# Minibinder variants against NusB

The target is NusB, a bacterial transcription antitermination protein. Its binding site spans several helices and neighboring loops, mixing nonpolar patches with charged side chains.

Target sequence: MSRAEMRRGARLAAVQALYQMEVGGRGVVEAMAEFEHFWIGKEVEEIELPKAELNFFRDLLGGVVSEQRLVDRAVDDALAAGWPLKRVEAVVRAVLRAGAYELAFRKDVPARAVISEYVAVTRTFYEGEEIGMINAVLDKLARDFRAEEFDVPAA

Starting binder, 87 residues in three helices: SDGETEEEKRERIFQKLLKIAEKMMKELKKKLKRLKKGEIKTKDISELTKKFNAILIVALILNAEDKKIRKLARQFFKVYYDVYGGQ

Structure prediction before any mutation:
Amino acid sequence: MSRAEMRRGARLAAVQALYQMEVGGRGVVEAMAEFEHFWIGKEVEEIELPKAELNFFRDLLGGVVSEQRLVDRAVDDALAAGWPLKRVEAVVRAVLRAGAYELAFRKDVPARAVISEYVAVTRTFYEGEEIGMINAVLDKLARDFRAEEFDVPAA
Amino acid sequence: SDGETEEEKRERIFQKLLKIAEKMMKELKKKLKRLKKGEIKTKDISELTKKFNAILIVALILNAEDKKIRKLARQFFKVYYDVYGGQ
Repeated sequence: MSRAEMRRGARLAAVQALYQMEVGGRGVVEAMAEFEHFWIGKEVEEIELPKAELNFFRDLLGGVVSEQRLVDRAVDDALAAGWPLKRVEAVVRAVLRAGAYELAFRKDVPARAVISEYVAVTRTFYEGEEIGMINAVLDKLARDFRAEEFDVPAA
Repeated sequence: SDGETEEEKRERIFQKLLKIAEKMMKELKKKLKRLKKGEIKTKDISELTKKFNAILIVALILNAEDKKIRKLARQFFKVYYDVYGGQ
């Protein structure tokens, strides 16, 4: 399994966790503690965890929450008028929040790669119009956060 | 030291986690039916839900492209909602 493939898995895991935090009313500290408690259990102790990808997962999950004011405002501004972030499905909201965080704060990955990755993550859960919407919203956010990566004129 | 490459080890571990996750999902669905009938309470399914989640997270990190683990991830959104969401 390549590093890139395990990073996609970390993104999927972060989307799952963000969804659960919203639905279950659980904070990020509690969600992280639950993972550590049940994972470090004896039935899986022989498994060498990919530390870099687990840290990436932790950064995504923790970062969305710690930067939620900026993240949620940016996603809400990028959505169509009259479609506030709170009205989208919780899974879609989790994808958009994680993608926005990564675009804003993880400049080590090119913006177009981040977009491609969250489109791929979305295909795990949806096959319809959600994919196009996520691509469009994240493209708009990438252009807002990383204008320098999009300095090739559209015309 | 037994001649297993890193990739072979990750695949073996992934398949082990996948089998555990599939068994746990079946058990979760059985407990969920009992929860909806009022035969058990949320506290009686919560530990299994949390264990499944931990297994799912690591399995996704090891192999996000596997169709079976992706299906389990999709199913878990609804299971989680049915246990903790709504009323």

All structures and binding outcomes here come from computation, not measurement. Mutations always refer to the binder, and each design is built from and compared with the incumbent, the best design so far.

Design 1. The mutations are p.Ile61Met in helix 2, where isoleucine rests against target Ala10, and p.Tyr84Trp in helix 3, where tyrosine meets target Arg26. Predicted affinity is higher, and both carry forward. In a shifted pose, Met61 lies against target Met1, Met6 and Gly9, while Trp84 only grazes target Val23 and Gly24. Flexible methionine may suit this nonpolar patch, though neither mutation is isolated.

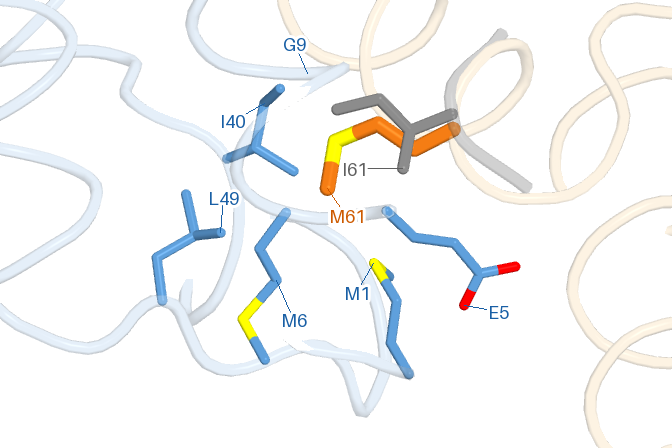
Close-up of p.Ile61Met, with the old binder laid onto the new pose, the old side chain gray, the new one orange, and target residues including Met1, Met6 and Gly9 blue. These views use one predicted model apiece and draw its polar contacts as dashes; a bond that most other predictions lack is treated as absent in the text.

Design 2. In helix 2, p.Glu47Lys reverses the charge of a residue that brushes target Phe38. The result is expected to be a much weaker binder and is dropped. Lys47 finds no steady partner, and binder Arg10 loses its salt bridge to target Glu5. Added positive charge near binder Lys50 and Lys51 may be costly, but the contacts do not clearly explain so large an effect.

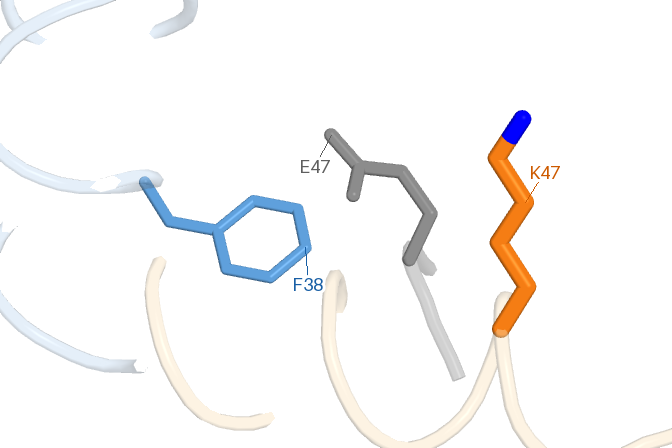
The p.Glu47Lys site with target Phe38.

Design 3. The helix 3 mutation p.Phe77Ile replaces a ring that touches target Gln16, Tyr19, Val91 and Phe125. It is computed to be favorable and joins the incumbent. Ile77 gives up Gln16 but keeps the other partners and the backbone hydrogen bond to Tyr19. A smaller aliphatic group probably fits more easily among the target's rings.

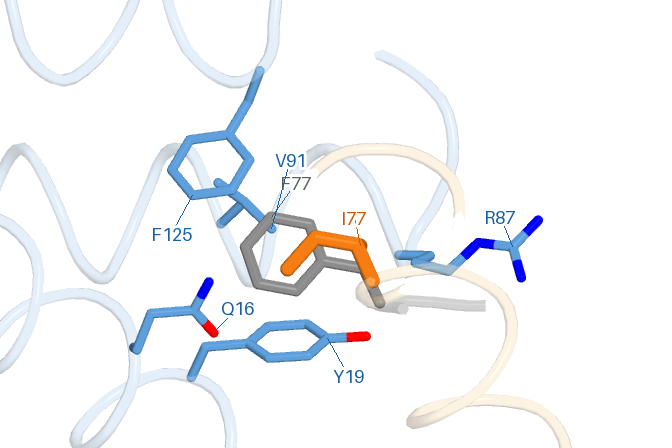
The p.Phe77Ile site among target Gln16, Tyr19, Val91 and Phe125.

Design 4. With p.Tyr81Phe, a helix 3 residue resting on target Val23 loses its hydroxyl. This design comes out behind in the prediction, so tyrosine stays. Phe81 only skims target Tyr19 and Val23, suggesting that the hydroxyl helps keep the ring seated.

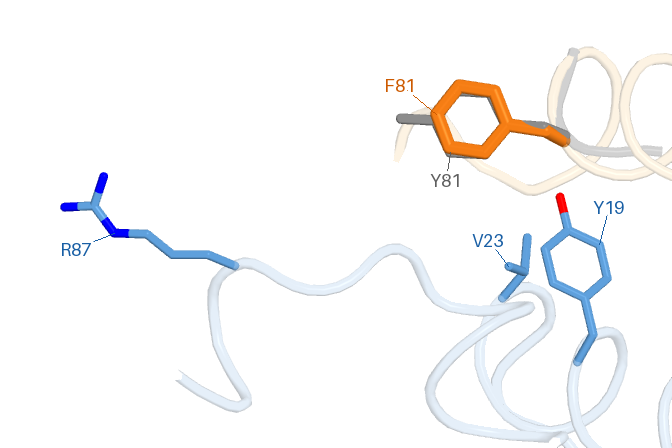
Mutation p.Tyr81Phe beside target Tyr19, Val23 and Arg87.

Design 5. Helix 3 receives p.Arg70Tyr and p.Asp82Tyr. Arg70 lies along target Arg123 and Thr124, while Asp82 has no stable target contact. Predicted affinity is far lower, and neither is kept. Tyr70 retains only Thr124, and Tyr82 gains no partner. Losing arginine's reach or exposing an aromatic ring in place of a charge could each contribute.

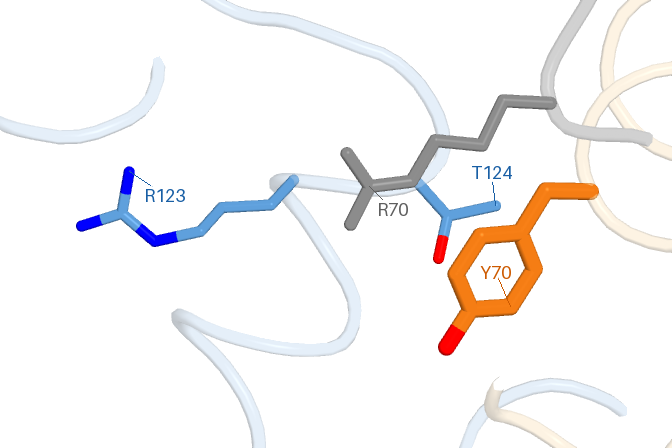
Mutation p.Arg70Tyr with target Arg123 and Thr124.

Design 6. In helix 1, p.Lys16Tyr replaces a lysine with no lasting target contact. The mutation is predicted to be harmful and is set aside. Tyr16 also lacks a partner, and binder Met61 loses touch with target Leu49. The local contacts offer no explanation.

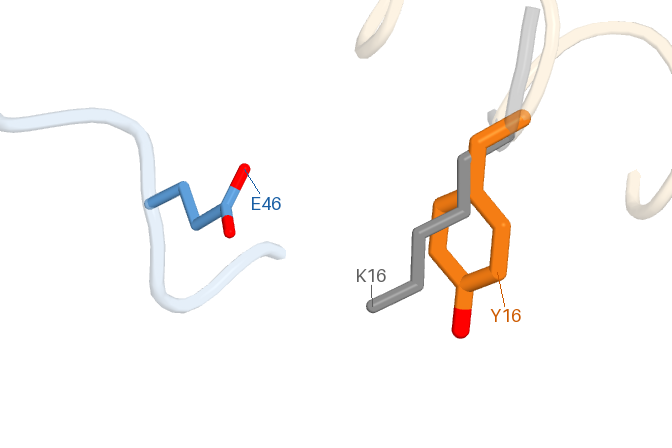
The p.Lys16Tyr site with target Glu46.

Design 7. The mutation p.Ile77Lys puts a charge where isoleucine meets target Tyr19, Val91 and Phe125. Predicted affinity is about the same, and Ile77 remains. Lys77 preserves those contacts and adds a salt bridge to target Glu89. Its hydrocarbon stem apparently stands in for isoleucine, with the bridge perhaps offsetting the cost of partly burying a charge.

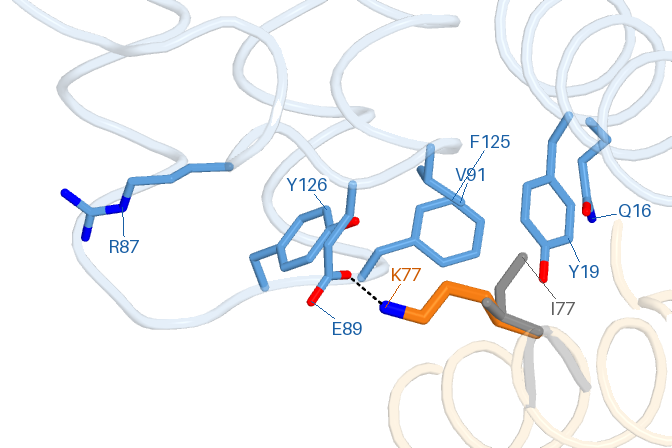
Mutation p.Ile77Lys among target Tyr19, Glu89, Val91 and Phe125.

Design 8. In helix 2, p.Val58Ala trims a side chain that touches target Val44 and Ile47. The design comes out ahead in the prediction and becomes the incumbent. Ala58 sits against target Leu49 and Pro50, while binder Lys16 reaches target Ile47 and binder Ile20 meets target Val44 and Glu45. The smaller residue seems to let this target loop settle differently against helix 1.

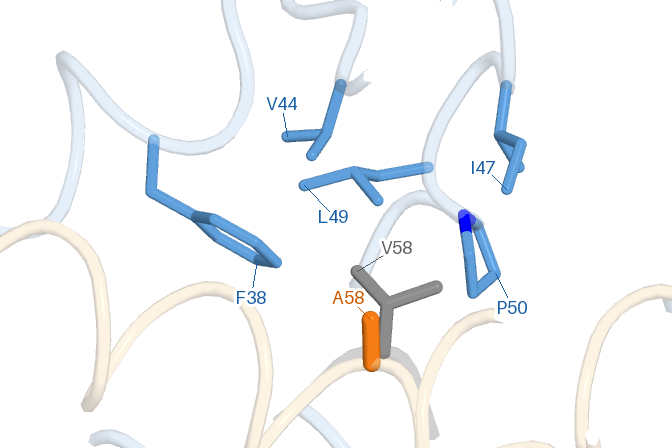
Mutation p.Val58Ala with target Val44, Ile47, Leu49 and Pro50.

Design 9. Here p.Ala54Lys in helix 2 accompanies p.Trp84Tyr. Ala54 touches target Phe38, and Trp84 grazes target Val23 and Gly24. The pair is computed to be roughly neutral and is not retained. Lys54 adds target Val44 and Leu49, and Tyr84 remains peripheral. Binder Lys50 loses its salt bridge to target Glu34, so gains and losses may cancel.

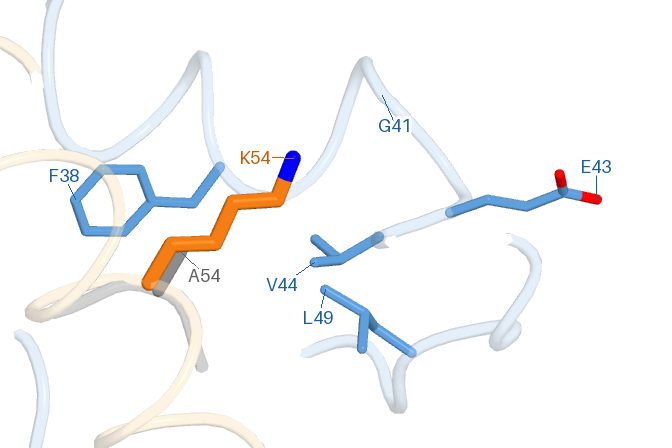
Mutation p.Ala54Lys near target Phe38, Val44 and Leu49.

Design 10. The helix 2 mutation p.Ile57Leu moves the branch point of a side chain contacting target Leu12, Ala13 and Phe35. It is predicted to be harmless, leaving the incumbent in place. Leu57 keeps these partners and adds target Gln16 and Trp39. This largely nonpolar surface appears to accept either isomer.

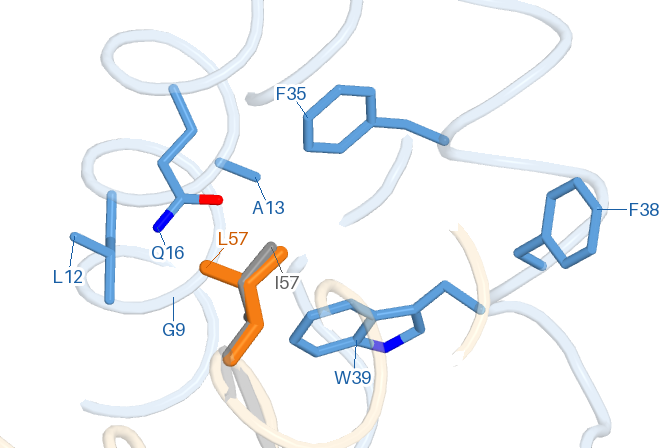
Mutation p.Ile57Leu among target Leu12, Ala13, Gln16, Phe35 and Trp39.

Design 11. With p.Ala58Ile, a branched chain replaces the methyl group facing target Leu49 and Pro50. A much weaker binder is expected, so alanine stays. Ile58 contacts target Val44 and Ile47, as valine did, and binder Lys16 and Ile20 lose their loop contacts. Bulk here probably prevents the loop arrangement that alanine allows.

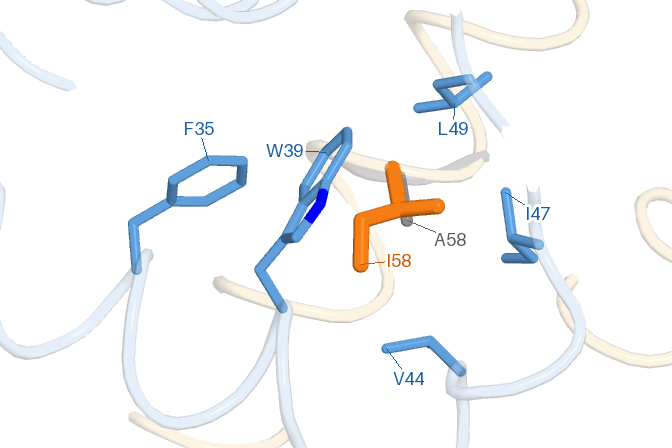
Mutation p.Ala58Ile with target Val44, Ile47 and Leu49, the old binder laid onto the new pose.

Design 12. Helix 3 takes p.Phe76Asn and p.Ile77Trp. Phe76 lightly touches target Gln16 and Gln20, and Ile77 sits against target Tyr19, Val91 and Phe125. The pair is computed to be unfavorable and is discarded. Asn76 brushes only Gln16, while Trp77 makes the contacts phenylalanine once made. A large ring may again fit less well, although losing Phe76 could also matter.

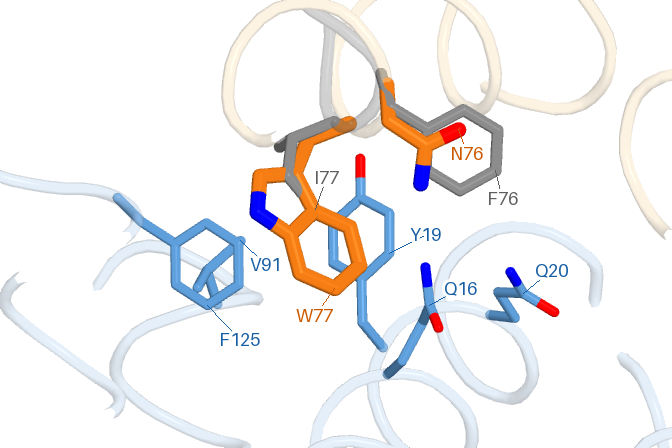
Mutations p.Ile77Trp and p.Phe76Asn with target Gln16, Tyr19, Gln20, Val91 and Phe125.

Design 13. This design combines p.Ala73His, at a helix 3 position touching target Phe125, with p.Trp84Tyr, at the fringe of target Val23 and Gly24. Predicted affinity hardly moves, and the incumbent stands. His73 hydrogen-bonds to target Gln16 and Thr124, while Tyr84 keeps the same faint contacts. The new bonds may only repay the cost of stripping water from these polar groups.

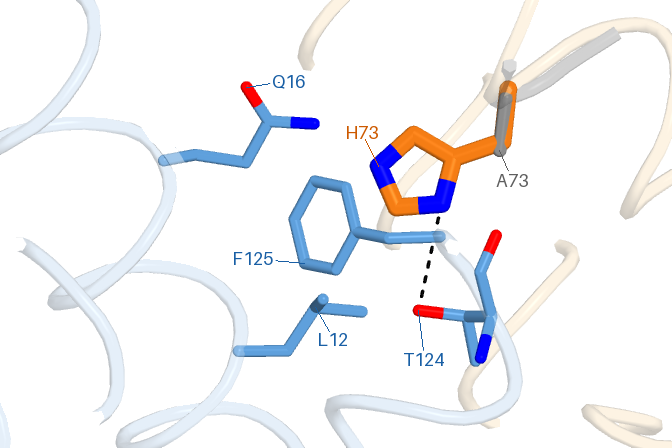
Mutation p.Ala73His beside target Gln16, Thr124 and Phe125.

Design 14. The mutations are p.Ala58Met, facing target Leu49 and Pro50, and p.Tyr80Leu, where a helix 3 ring covers target Tyr19, Gln20 and Val23. The design falls far behind in the prediction and is dropped. The pose shifts, Met58 meets target Trp39 instead, and Leu80 loses Val23. Binder Lys16 and Ile20 again release the loop, consistent with crowding at position 58, though either mutation could be responsible.

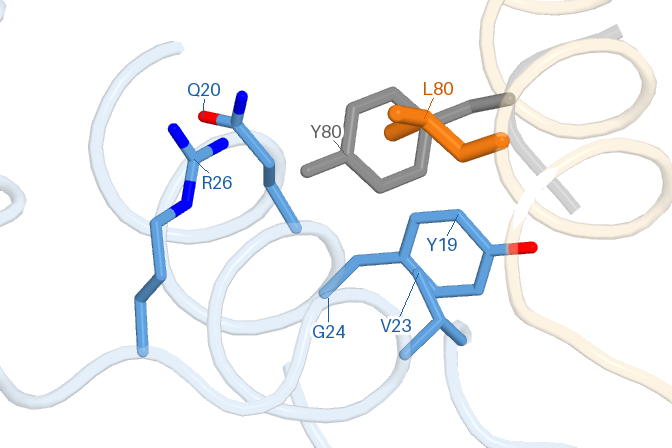
Mutation p.Tyr80Leu with target Tyr19, Gln20 and Val23.

Design 15. In helix 2, p.Ser46Glu adds a charge where serine has no steady target partner. The computed effect is neutral, and serine is kept. Glu46 lies near the like charges of target Glu30 and Glu34, but solvent may screen the repulsion.

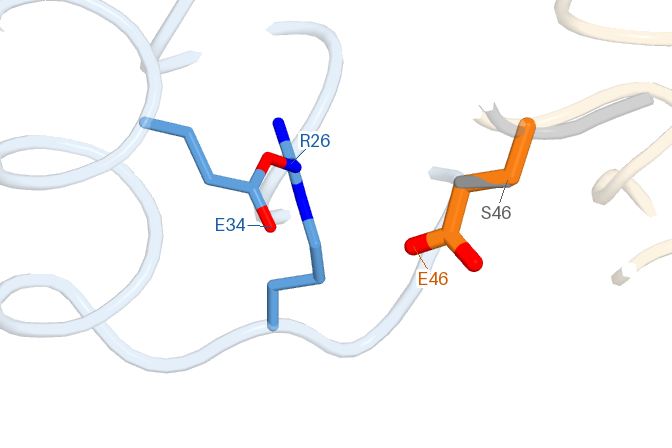
The p.Ser46Glu site with target Arg26 and Glu34.

Design 16. The mutation p.Ala54Phe enlarges a residue resting on target Phe38. An about equally strong binder is expected, and Ala54 stays. Phe54 touches both Phe38 and Trp39 of the target, suggesting a position with spare room but little reward for filling it.

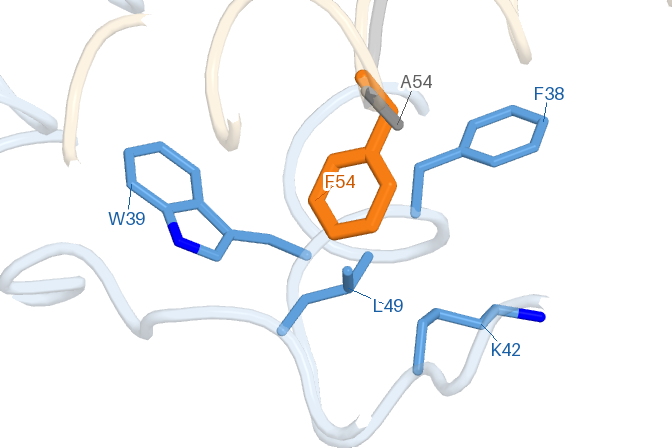
Mutation p.Ala54Phe beside target Phe38 and Trp39.

Design 17. In helix 2, p.Leu56Ser replaces a leucine in glancing contact with target Gln16. The change is predicted to be harmless but is not adopted. Ser56 has no persistent target contact, so leucine probably contributes little to the interface.

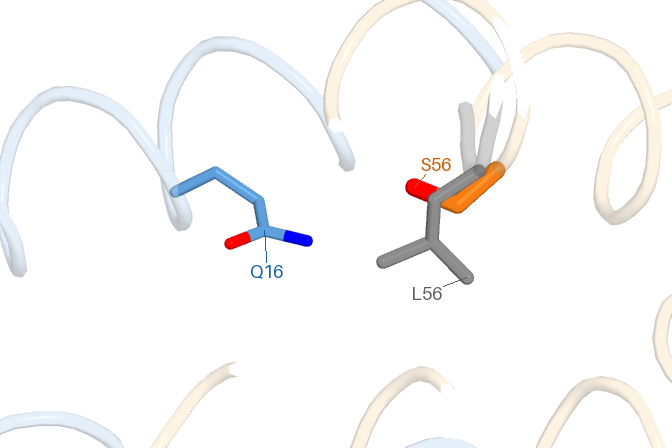
The p.Leu56Ser site with target Gln16.

Design 18. In helix 1, p.Ile13Arg replaces a residue that just reaches target Ile47. The design comes out level in the prediction, and the incumbent remains. Arg13 hydrogen-bonds to the backbone of target Glu48, a bond that may gain little in competition with water.

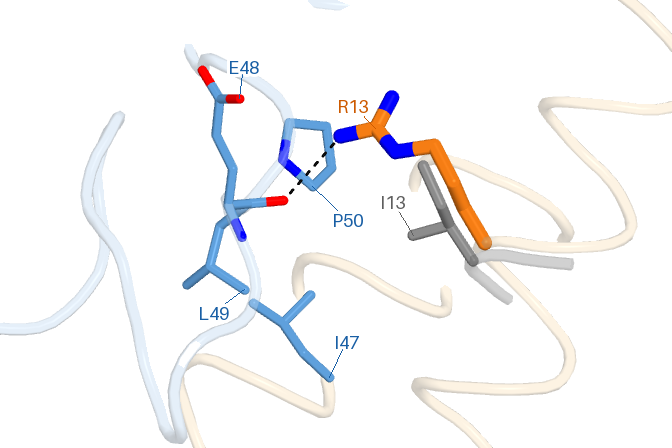
Mutation p.Ile13Arg near target Ile47, Glu48, Leu49 and Pro50.

The best overall is design 8, carrying p.Val58Ala, p.Ile61Met, p.Phe77Ile and p.Tyr84Trp. Its predicted affinity is far higher than the starting binder's, and its interface is modelled with confidence.

Final sequence: SDGETEEEKRERIFQKLLKIAEKMMKELKKKLKRLKKGEIKTKDISELTKKFNAILIAALMLNAEDKKIRKLARQFIKVYYDVWGGQ

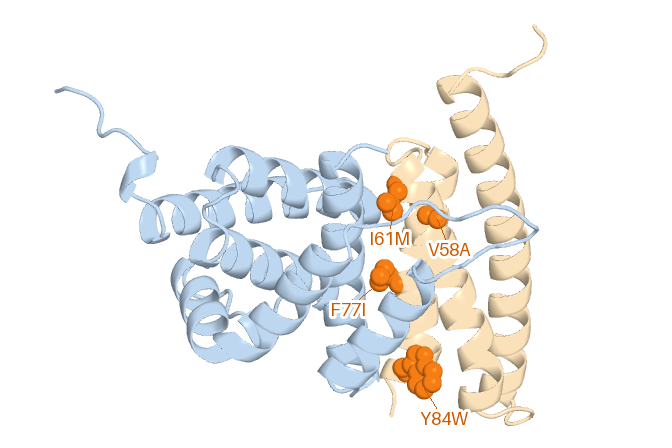
The final complex, with the target pale blue, the binder pale orange and side chains that differ from the start as orange spheres.

## What NusB wants from a binder

The predictions favor a mostly nonpolar face on binder helices 2 and 3. Position 58 does best with small alanine against target Leu49 and Pro50, with binder Lys16 and Ile20 meeting the same loop. Position 57 accepts isoleucine or leucine against target Leu12, Ala13 and Phe35. Position 77 prefers a nonaromatic chain, isoleucine or even lysine, against target Tyr19, Val91 and Phe125. Binder Met61 covers the target's N-terminal patch and loop, though its benefit is seen only together with Trp84.

Around this core, the predictions favor keeping binder Tyr81, Glu47 and Lys16 and, less certainly, Tyr80 and Arg70. They disfavor bulk at 58, aromatic rings at 77, lysine at 47 and tyrosine at 16. Binder positions 13, 46, 54 and 56 tolerate the substitutions tried, but added contacts there do not raise predicted affinity.